The target is diadenosine hexaphosphate hydrolase.

Target sequence: MATPDFIRTLRASAGNQLLWLPGVTALVFDDEDRVLLGRRSDTGRWALIGGIPDPGEQPAACAVREVYEETAVRCVAERIVLVQALDPVRYDNGDVCQYMDTTFYCRAVGGEARVNDDESLDVGWFSLDALPDLNEFALFRIKQAMSDTVTWFDPTA
Starting binder sequence: ESFAERIRRIVWELMNNKDYTPDEKLEIVQRLFRVVRKLMRRDADDEEAYEEYEEAYEFLSAVFKELLRELFREQQ

Computed backbone of the complex, before any changes:
Amino acid sequence: MATPDFIRTLRASAGNQLLWLPGVTALVFDDEDRVLLGRRSDTGRWALIGGIPDPGEQPAACAVREVYEETAVRCVAERIVLVQALDPVRYDNGDVCQYMDTTFYCRAVGGEARVNDDESLDVGWFSLDALPDLNEFALFRIKQAMSDTVTWFDPTA
Amino acid sequence: ESFAERIRRIVWELMNNKDYTPDEKLEIVQRLFRVVRKLMRRDADDEEAYEEYEEAYEFLSAVFKELLRELFREQQ
């Protein structure tokens, strides 16, 4: 994901300091209950689709936009699966970010999955019983999407 | 016993415990993930410790995927 212009503006004043940002993650399922994943160019690993809302953008709109931009899949956001404050991330250039993530359950309604940006190596649909290697972030979100429809949040202080 | 060996033993005991449902096992494995992730952050500069936490993390990931498969089959 390319650095949004508003973040570049903030970095001009804040340098590498922690920025507390909104983030969205999209769990996109097709009619066969396969999940849409993208293989990231920066890590070489499969991951869920996600991104940063633009100023003024609603989180669900962002999820749908990011899915299209990265994969050419058209989807609708149907519910919030969870909200979670994520751990801080330090990027190679020294920038530090921390995201408040909102994860959406989305249903594919059109388009054919393909690499649609310059930051993805691959895009694909995966059956839940044949998932590729995924980190805890992705696995937990997939599990929560399979649970009863109540939005999850971390109850601990 | 190394940290990774301890995690494997805990998971083995969990997977063999018929009193837990797949959902309950997933919850316990997720808590182990959180512990391991906190240790990885705490000891990021200790290469030897970090490598052992990484081994445990990869093992937990594989176990989690297997439990997801089990849960998915039960819903069919």

Every structure and every change in binding described here is computed, not measured in a laboratory.

### Trial 1: F64Y

The first mutant carries a tyrosine in place of Phe64 on the binder's helix 3. The predicted effect is positive, by a plain margin, and the replacement is carried forward into the template. Phe64 packs against the target's Leu139 and Lys143; Tyr64 keeps both and adds Phe140. Elsewhere, binder residues Ser61 and Lys65 lose hydrogen bonds to the target backbone at Leu134 and Pro132. The likely reason for the gain is that tyrosine keeps the aromatic ring while adding a polar group that suits a mixed surface of greasy residues and a lysine.

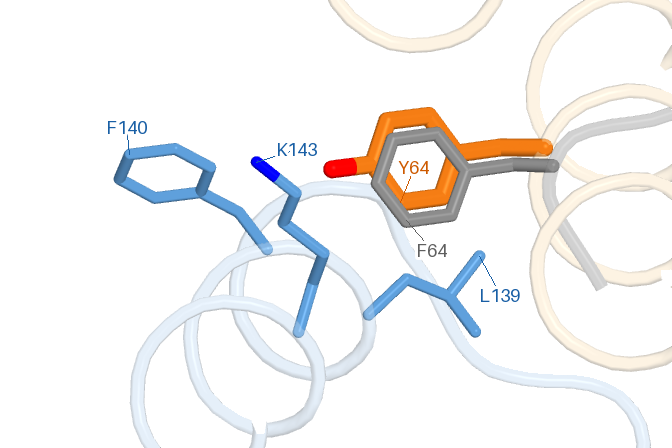
Close-up of F64Y, with the old side chain in gray, the new one in orange and target residues Leu139, Phe140 and Lys143 in blue. Dashes in these pictures mark polar contacts in a single prediction; the text goes by what most predictions agree on, which may be fewer bonds.

### Trial 2: L26I

Here Leu26, on the binder's helix 2, becomes isoleucine. The modelled interface is essentially unchanged, and the template stays as it is. Both side chains pack against the target's Lys143, although the binder's Tyr64 loses its contact with Phe140. Leucine and isoleucine are nearly the same size and equally nonpolar, which probably explains why so little changes.

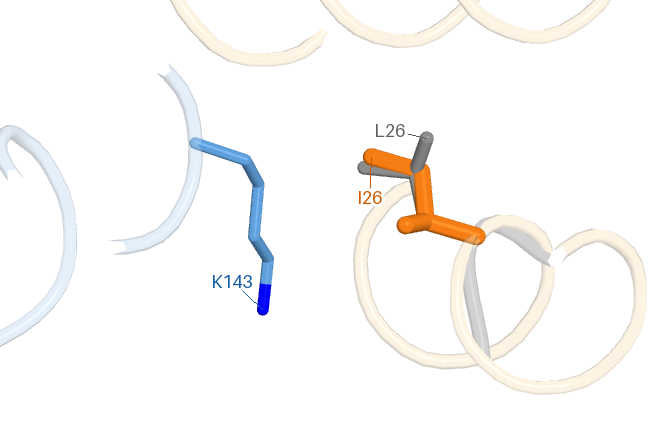
Close-up of L26I, with target residue Lys143.

### Trial 3: F33R and E58W

This mutant has two replacements: Phe33 on helix 2 becomes arginine, and Glu58 on helix 3 becomes tryptophan. Together they are expected to hurt badly, and neither is kept. In the template, Phe33 packs on the target's Glu136 and Glu58 forms a salt bridge with its Arg45. The model cannot place the mutant reliably, so there are no new contacts to interpret. Tryptophan has no charge with which to answer Arg45, a plausible part of the problem, but the pair cannot be separated here.

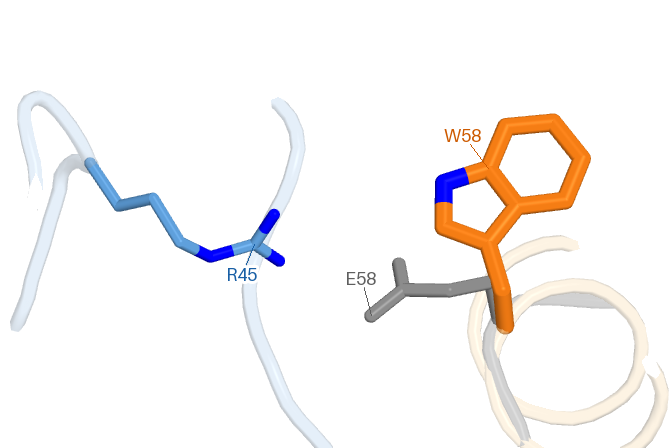
Close-up of E58W, with the mutant laid onto the template's pose and target residue Arg45 shown.

### Trial 4: F33I and R69K

Phe33 now becomes isoleucine, while Arg69 on helix 3 becomes lysine. The modelled interface deteriorates sharply, and the template is retained. Phe33 packs on the target's Glu136; Arg69 packs on Asp129 and hydrogen-bonds to its backbone. No dependable arrangement emerges for the mutant. Isoleucine lacks an aromatic ring and lysine lacks arginine's broad, flat head group, so either loss could matter.

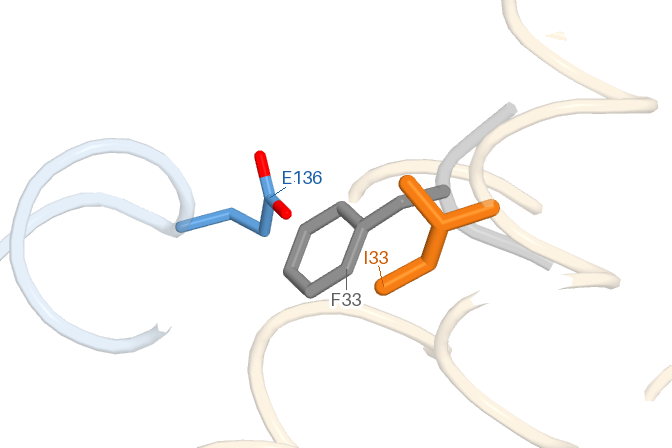
Close-up of F33I, with target residue Glu136.

### Trial 5: F33R and L68E

Arginine returns at position 33, this time with glutamate replacing Leu68 on helix 3. The predicted effect is negative, plainly though not drastically, and both replacements are dropped. Phe33 packs on Glu136 of the target and Leu68 on Lys143. In the mutant the binder settles into a different pose, where neither new side chain keeps a lasting contact with the target. Exchanging two nonpolar side chains for charged ones probably removes packing that helps hold the original pose, but the separate contributions remain unknown.

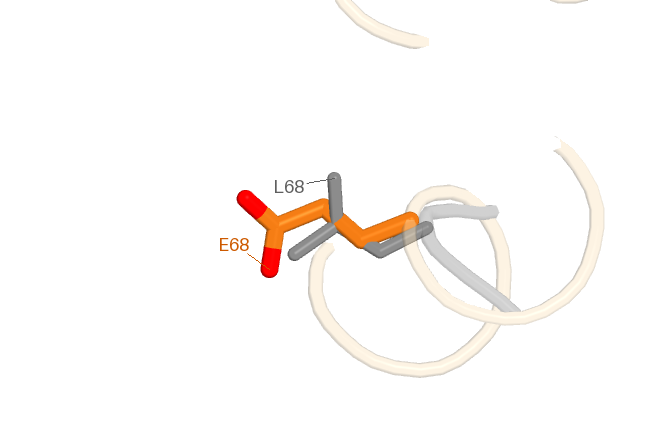
Close-up of L68E, with the old binder laid onto the new pose and no target residue near enough to be drawn.

### Trial 6: R37W

Arg37, on helix 2, is replaced by tryptophan. This is expected to hurt severely, and the arginine stays. In the template, Arg37 forms salt bridges with two acidic target residues, Asp87 and Glu136. The mutant yields no trustworthy pose. Tryptophan is large and aromatic but uncharged, so it cannot replace those salt bridges, which is the simplest explanation.

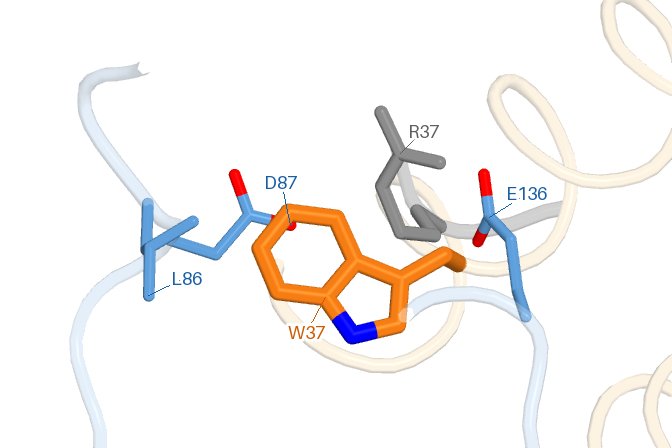
Close-up of R37W, with the mutant laid onto the template's pose and target residues Leu86, Asp87 and Glu136 shown.

### Trial 7: Q30I

Gln30, also on helix 2, becomes isoleucine. A large loss is predicted, and the template does not change. Gln30 packs against the target's Phe140, a contact that might seem to welcome a nonpolar side chain. Yet the model finds no settled position for this mutant. Isoleucine gives up the polar amide, which may matter near the target's Lys143, but the contacts alone do not settle the question.

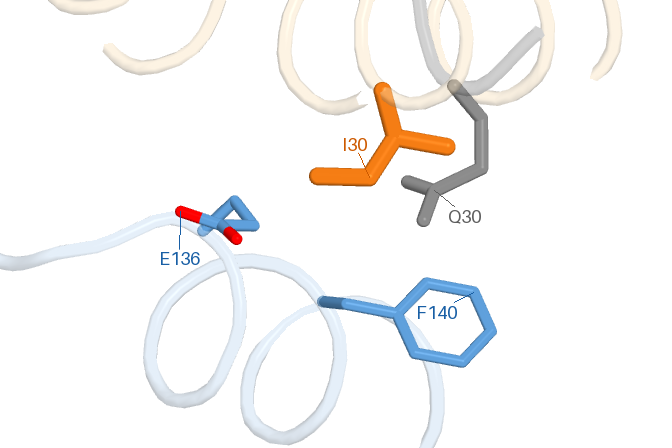
Close-up of Q30I, with target residues Glu136 and Phe140.

### Trial 8: E1G and F33L

Glycine replaces Glu1 in the loop at the start of the binder, and leucine replaces Phe33. The modelled interface deteriorates greatly, so neither replacement is adopted. Glu1 has no lasting contact with the target, whereas Phe33 packs on Glu136. The mutant's pose is too uncertain to interpret. Loss of the aromatic ring at position 33 is the likelier cause, though this pair does not prove it.

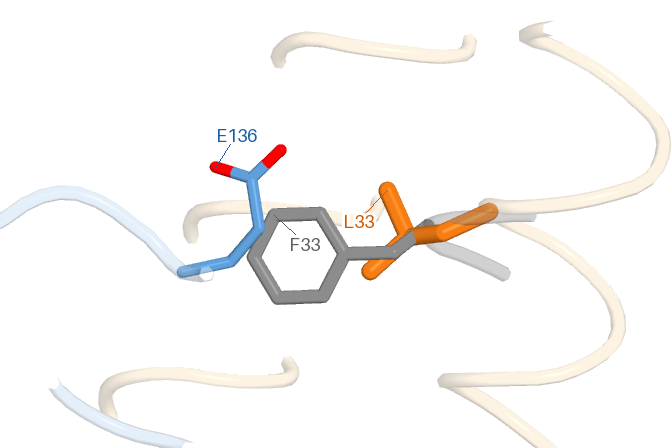
Close-up of F33L, with target residue Glu136.

### Trial 9: R37L

Leucine now takes the place of Arg37. The predicted effect is strongly negative, and Arg37 remains in the template. Its salt bridges to the target's Asp87 and Glu136 are again at stake, and again no reliable pose replaces them. Leucine is much smaller than the tryptophan tried earlier, but both are uncharged; the shared loss of positive charge is a reasonable explanation for both results.

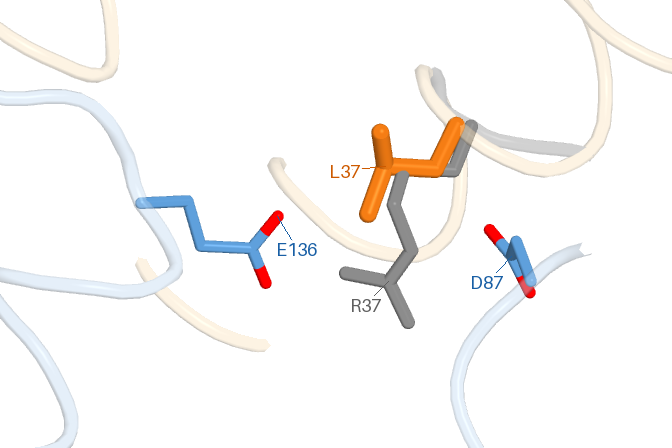
Close-up of R37L, with the mutant laid onto the template's pose and target residues Asp87 and Glu136 shown.

### Trial 10: F33L

This mutant makes the leucine replacement at Phe33 alone, leaving Glu1 intact. It is expected to hurt about as seriously as a change can in this series, and phenylalanine is kept. The contact at risk is the packing on the target's Glu136, and the model offers no firm pose for the mutant. Leucine is nonpolar too, so greasiness by itself seems insufficient; the aromatic ring probably matters.

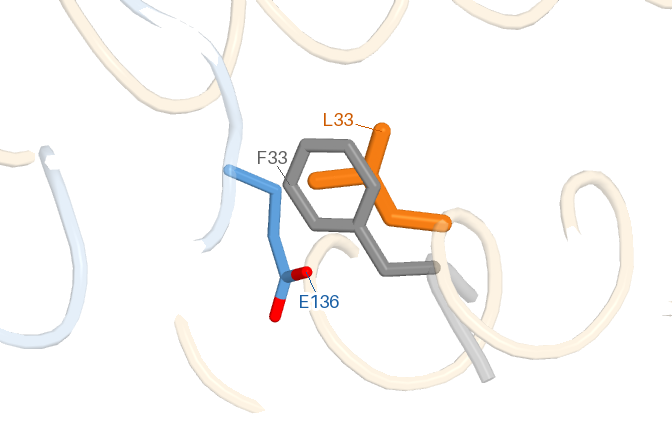
Close-up of F33L as a single replacement, with target residue Glu136.

### Trial 11: Y64W

Tyr64, on helix 3, becomes tryptophan. The modelled interface worsens dramatically, and the tyrosine stays. It packs on Leu139, Phe140 and Lys143 of the target, while the mutant has no pose clear enough to show what replaces those contacts. Tryptophan is also aromatic but bulkier, so a limit on size is a sensible inference at a site where phenylalanine and tyrosine both fit.

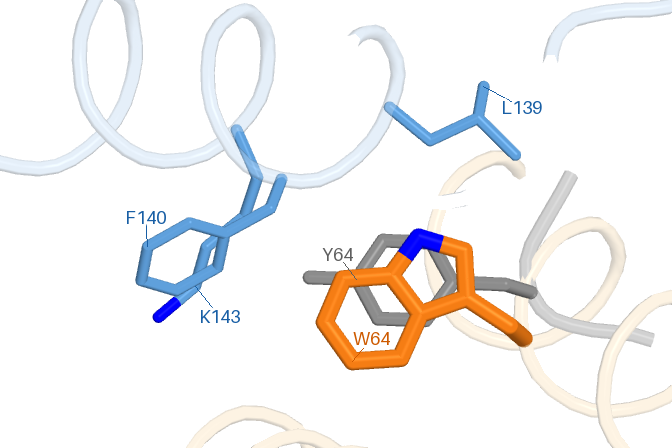
Close-up of Y64W, with target residues Leu139, Phe140 and Lys143.

### Trial 12: K65A

Lys65, on helix 3, is cut back to alanine. Little or no net effect is predicted, and the template keeps its lysine. Lys65 makes a salt bridge with the target's Asp133, hydrogen-bonds to the backbone of Leu131, and packs on Leu131, Pro132 and Leu139. Ala65 retains only the Leu139 packing. Meanwhile, the binder's Tyr57 gains a hydrogen bond to Glu136 and Phe72 gains packing on Ile142, which may offset the losses.

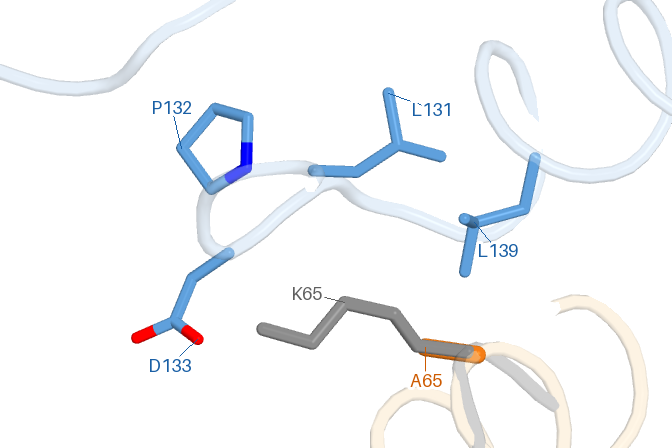
Close-up of K65A, with target residues Leu131, Pro132, Asp133 and Leu139.

### Trial 13: Q30E

Gln30 is replaced by glutamate. This is expected to help by a large margin, and Glu30 joins Tyr64 in the template. The packing on the target's Phe140 survives, and the new side chain adds a salt bridge with Lys143. The binder's Asp23 loses its own salt bridge with that lysine, while Phe72 gains packing on Ile142. A negative charge facing a lysine is the natural explanation for the gain.

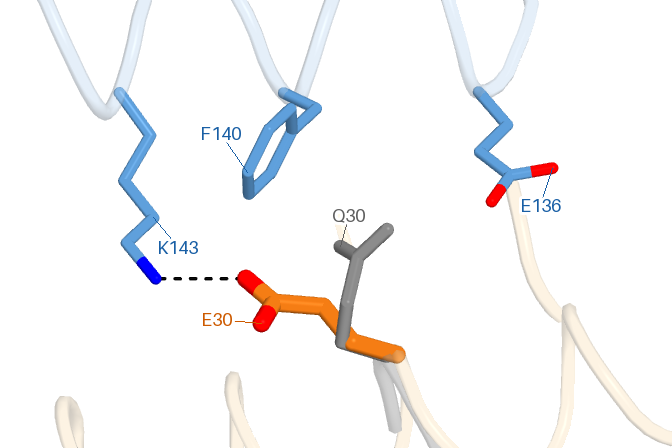
Close-up of Q30E, with target residues Glu136, Phe140 and Lys143.

### Trial 14: S61F and Y64W

Two neighbours on helix 3 change together: Ser61 to phenylalanine and Tyr64 to tryptophan. The predicted effect is heavily negative, and both are rejected. This time the pose can be read. Ser61 only grazes the target, whereas Phe61 packs on Glu136 and Leu139. Trp64 touches Glu136, Leu139 and Phe140 but gives up Lys143. Phe72 and Gln76 of the binder also gain contacts, yet Glu58 loses its salt bridge with Arg45, and Lys65 loses its contacts with Leu131. Two bulky rings probably crowd this stretch, at the cost of polar contacts nearby.

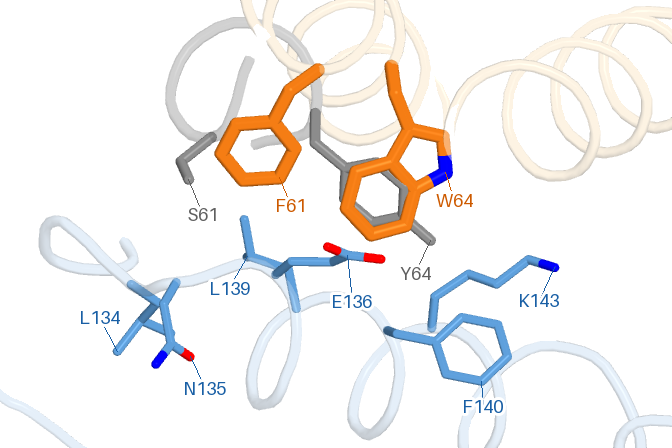
Close-up of Y64W and S61F, with target residues Leu134, Asn135, Glu136, Leu139, Phe140 and Lys143.

### Trial 15: L26M and A49L

Leu26 becomes methionine, and Ala49 on helix 3 becomes leucine. The modelled interface improves plainly, and both replacements enter the template. Met26 still packs on the target's Lys143, while position 49 has no lasting target contact before or after. Around them, the binder's Asp23 regains its salt bridge with Lys143 and Arg34 forms one with Asp154; Leu68 trades Leu139 for Ile142, and Phe72 loses Ile142. The added salt bridges may account for the gain, but nothing shows which replacement is responsible.

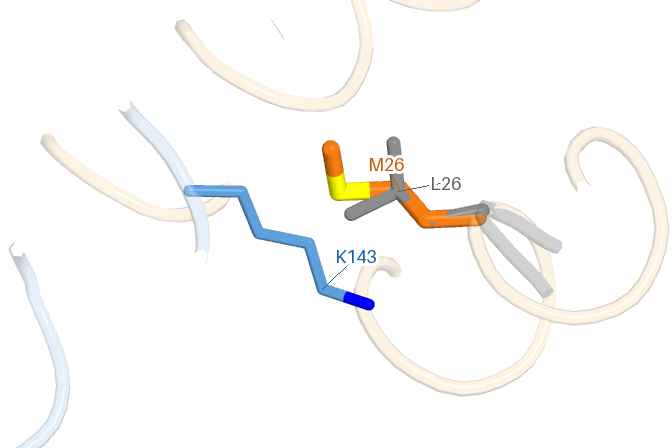
Close-up of L26M, with target residue Lys143.

### Trial 16: F72A

Phe72, towards the end of helix 3, is reduced to alanine. The change is expected to hurt profoundly, and Phe72 is retained. Its ring packs on the target's Leu128, Asp129 and Met146; the mutant has no pose that can be trusted. Alanine is too small to fill the same space, which probably explains the loss.

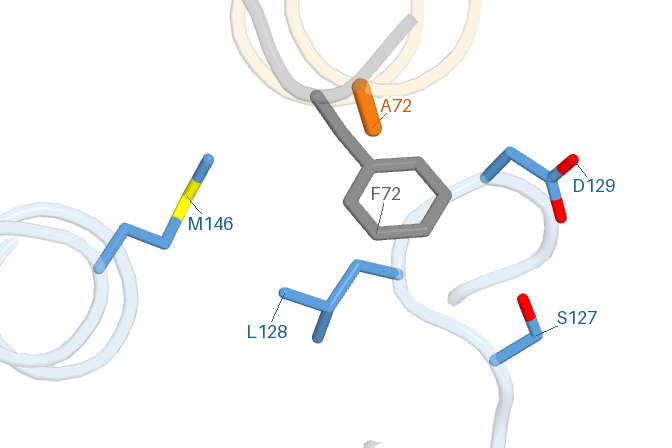
Close-up of F72A, with the mutant laid onto the template's pose and target residues Ser127, Leu128, Asp129 and Met146 shown.

### Trial 17: F33L and R69K

Phe33 becomes leucine and Arg69 becomes lysine. A steep decline is predicted, and the template stands. Leu33 still packs on the target's Glu136, and Lys69 on Asp129, but the hydrogen bond from position 69 to the Asp129 backbone is gone. The binder's Arg34 and Glu58 also lose their salt bridges with Asp154 and Arg45, and Arg37 no longer packs on Glu136. F33L alone was damaging in an earlier template, so it may dominate here; the share due to lysine is unclear.

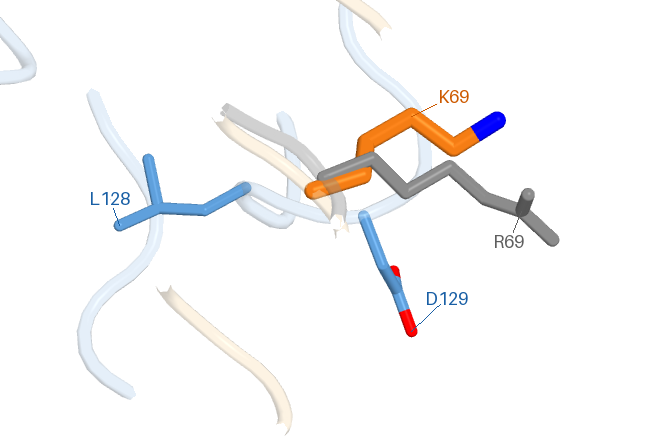
Close-up of R69K, with target residues Leu128 and Asp129.

### The best design and what this target wants

The best design carries F64Y, Q30E, L26M and A49L, and its predicted gain over the starting binder is large.

Final binder sequence: ESFAERIRRIVWELMNNKDYTPDEKMEIVERLFRVVRKLMRRDADDEELYEEYEEAYEFLSAVYKELLRELFREQQ

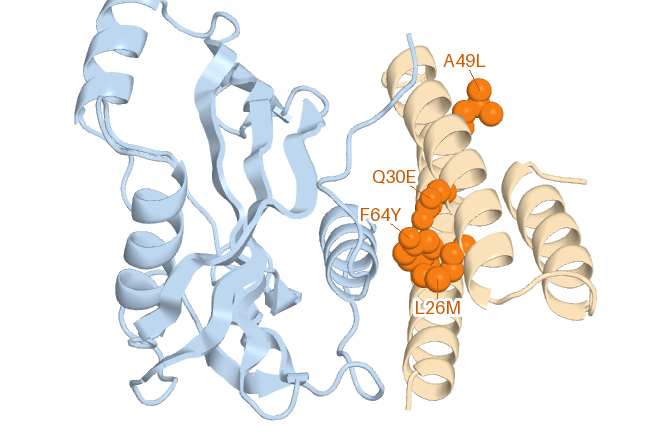
The whole final complex, with the target in pale blue, the binder in pale orange and the side chains that differ from the start shown as orange spheres.

The predictions favor a binder that matches the target's charges while keeping a few well-fitted rings. Near Lys143, they favor glutamate at position 30, where isoleucine fares badly. Position 26 accepts medium-sized nonpolar side chains; methionine appears in an improved design, but only alongside A49L. At position 37, facing Asp87 and Glu136, arginine is strongly preferred to either uncharged replacement.

Position 33 calls for phenylalanine: leucine fails alone, and isoleucine and arginine fail in pairs. Position 64 favors tyrosine over phenylalanine, with tryptophan apparently too large. Position 72 needs more bulk than alanine provides, and phenylalanine serves well there against Leu128, Asp129 and Met146.

Other advice is less certain. Keeping Glu58 opposite Arg45, Leu68 near Lys143 and Arg69 beside Asp129 looks prudent, but those positions were changed only in combination. Lys65 seems dispensable on its own, despite its many contacts. The clearest things to avoid are losing the charge at position 37, losing the ring at 33, and adding excess bulk at 64.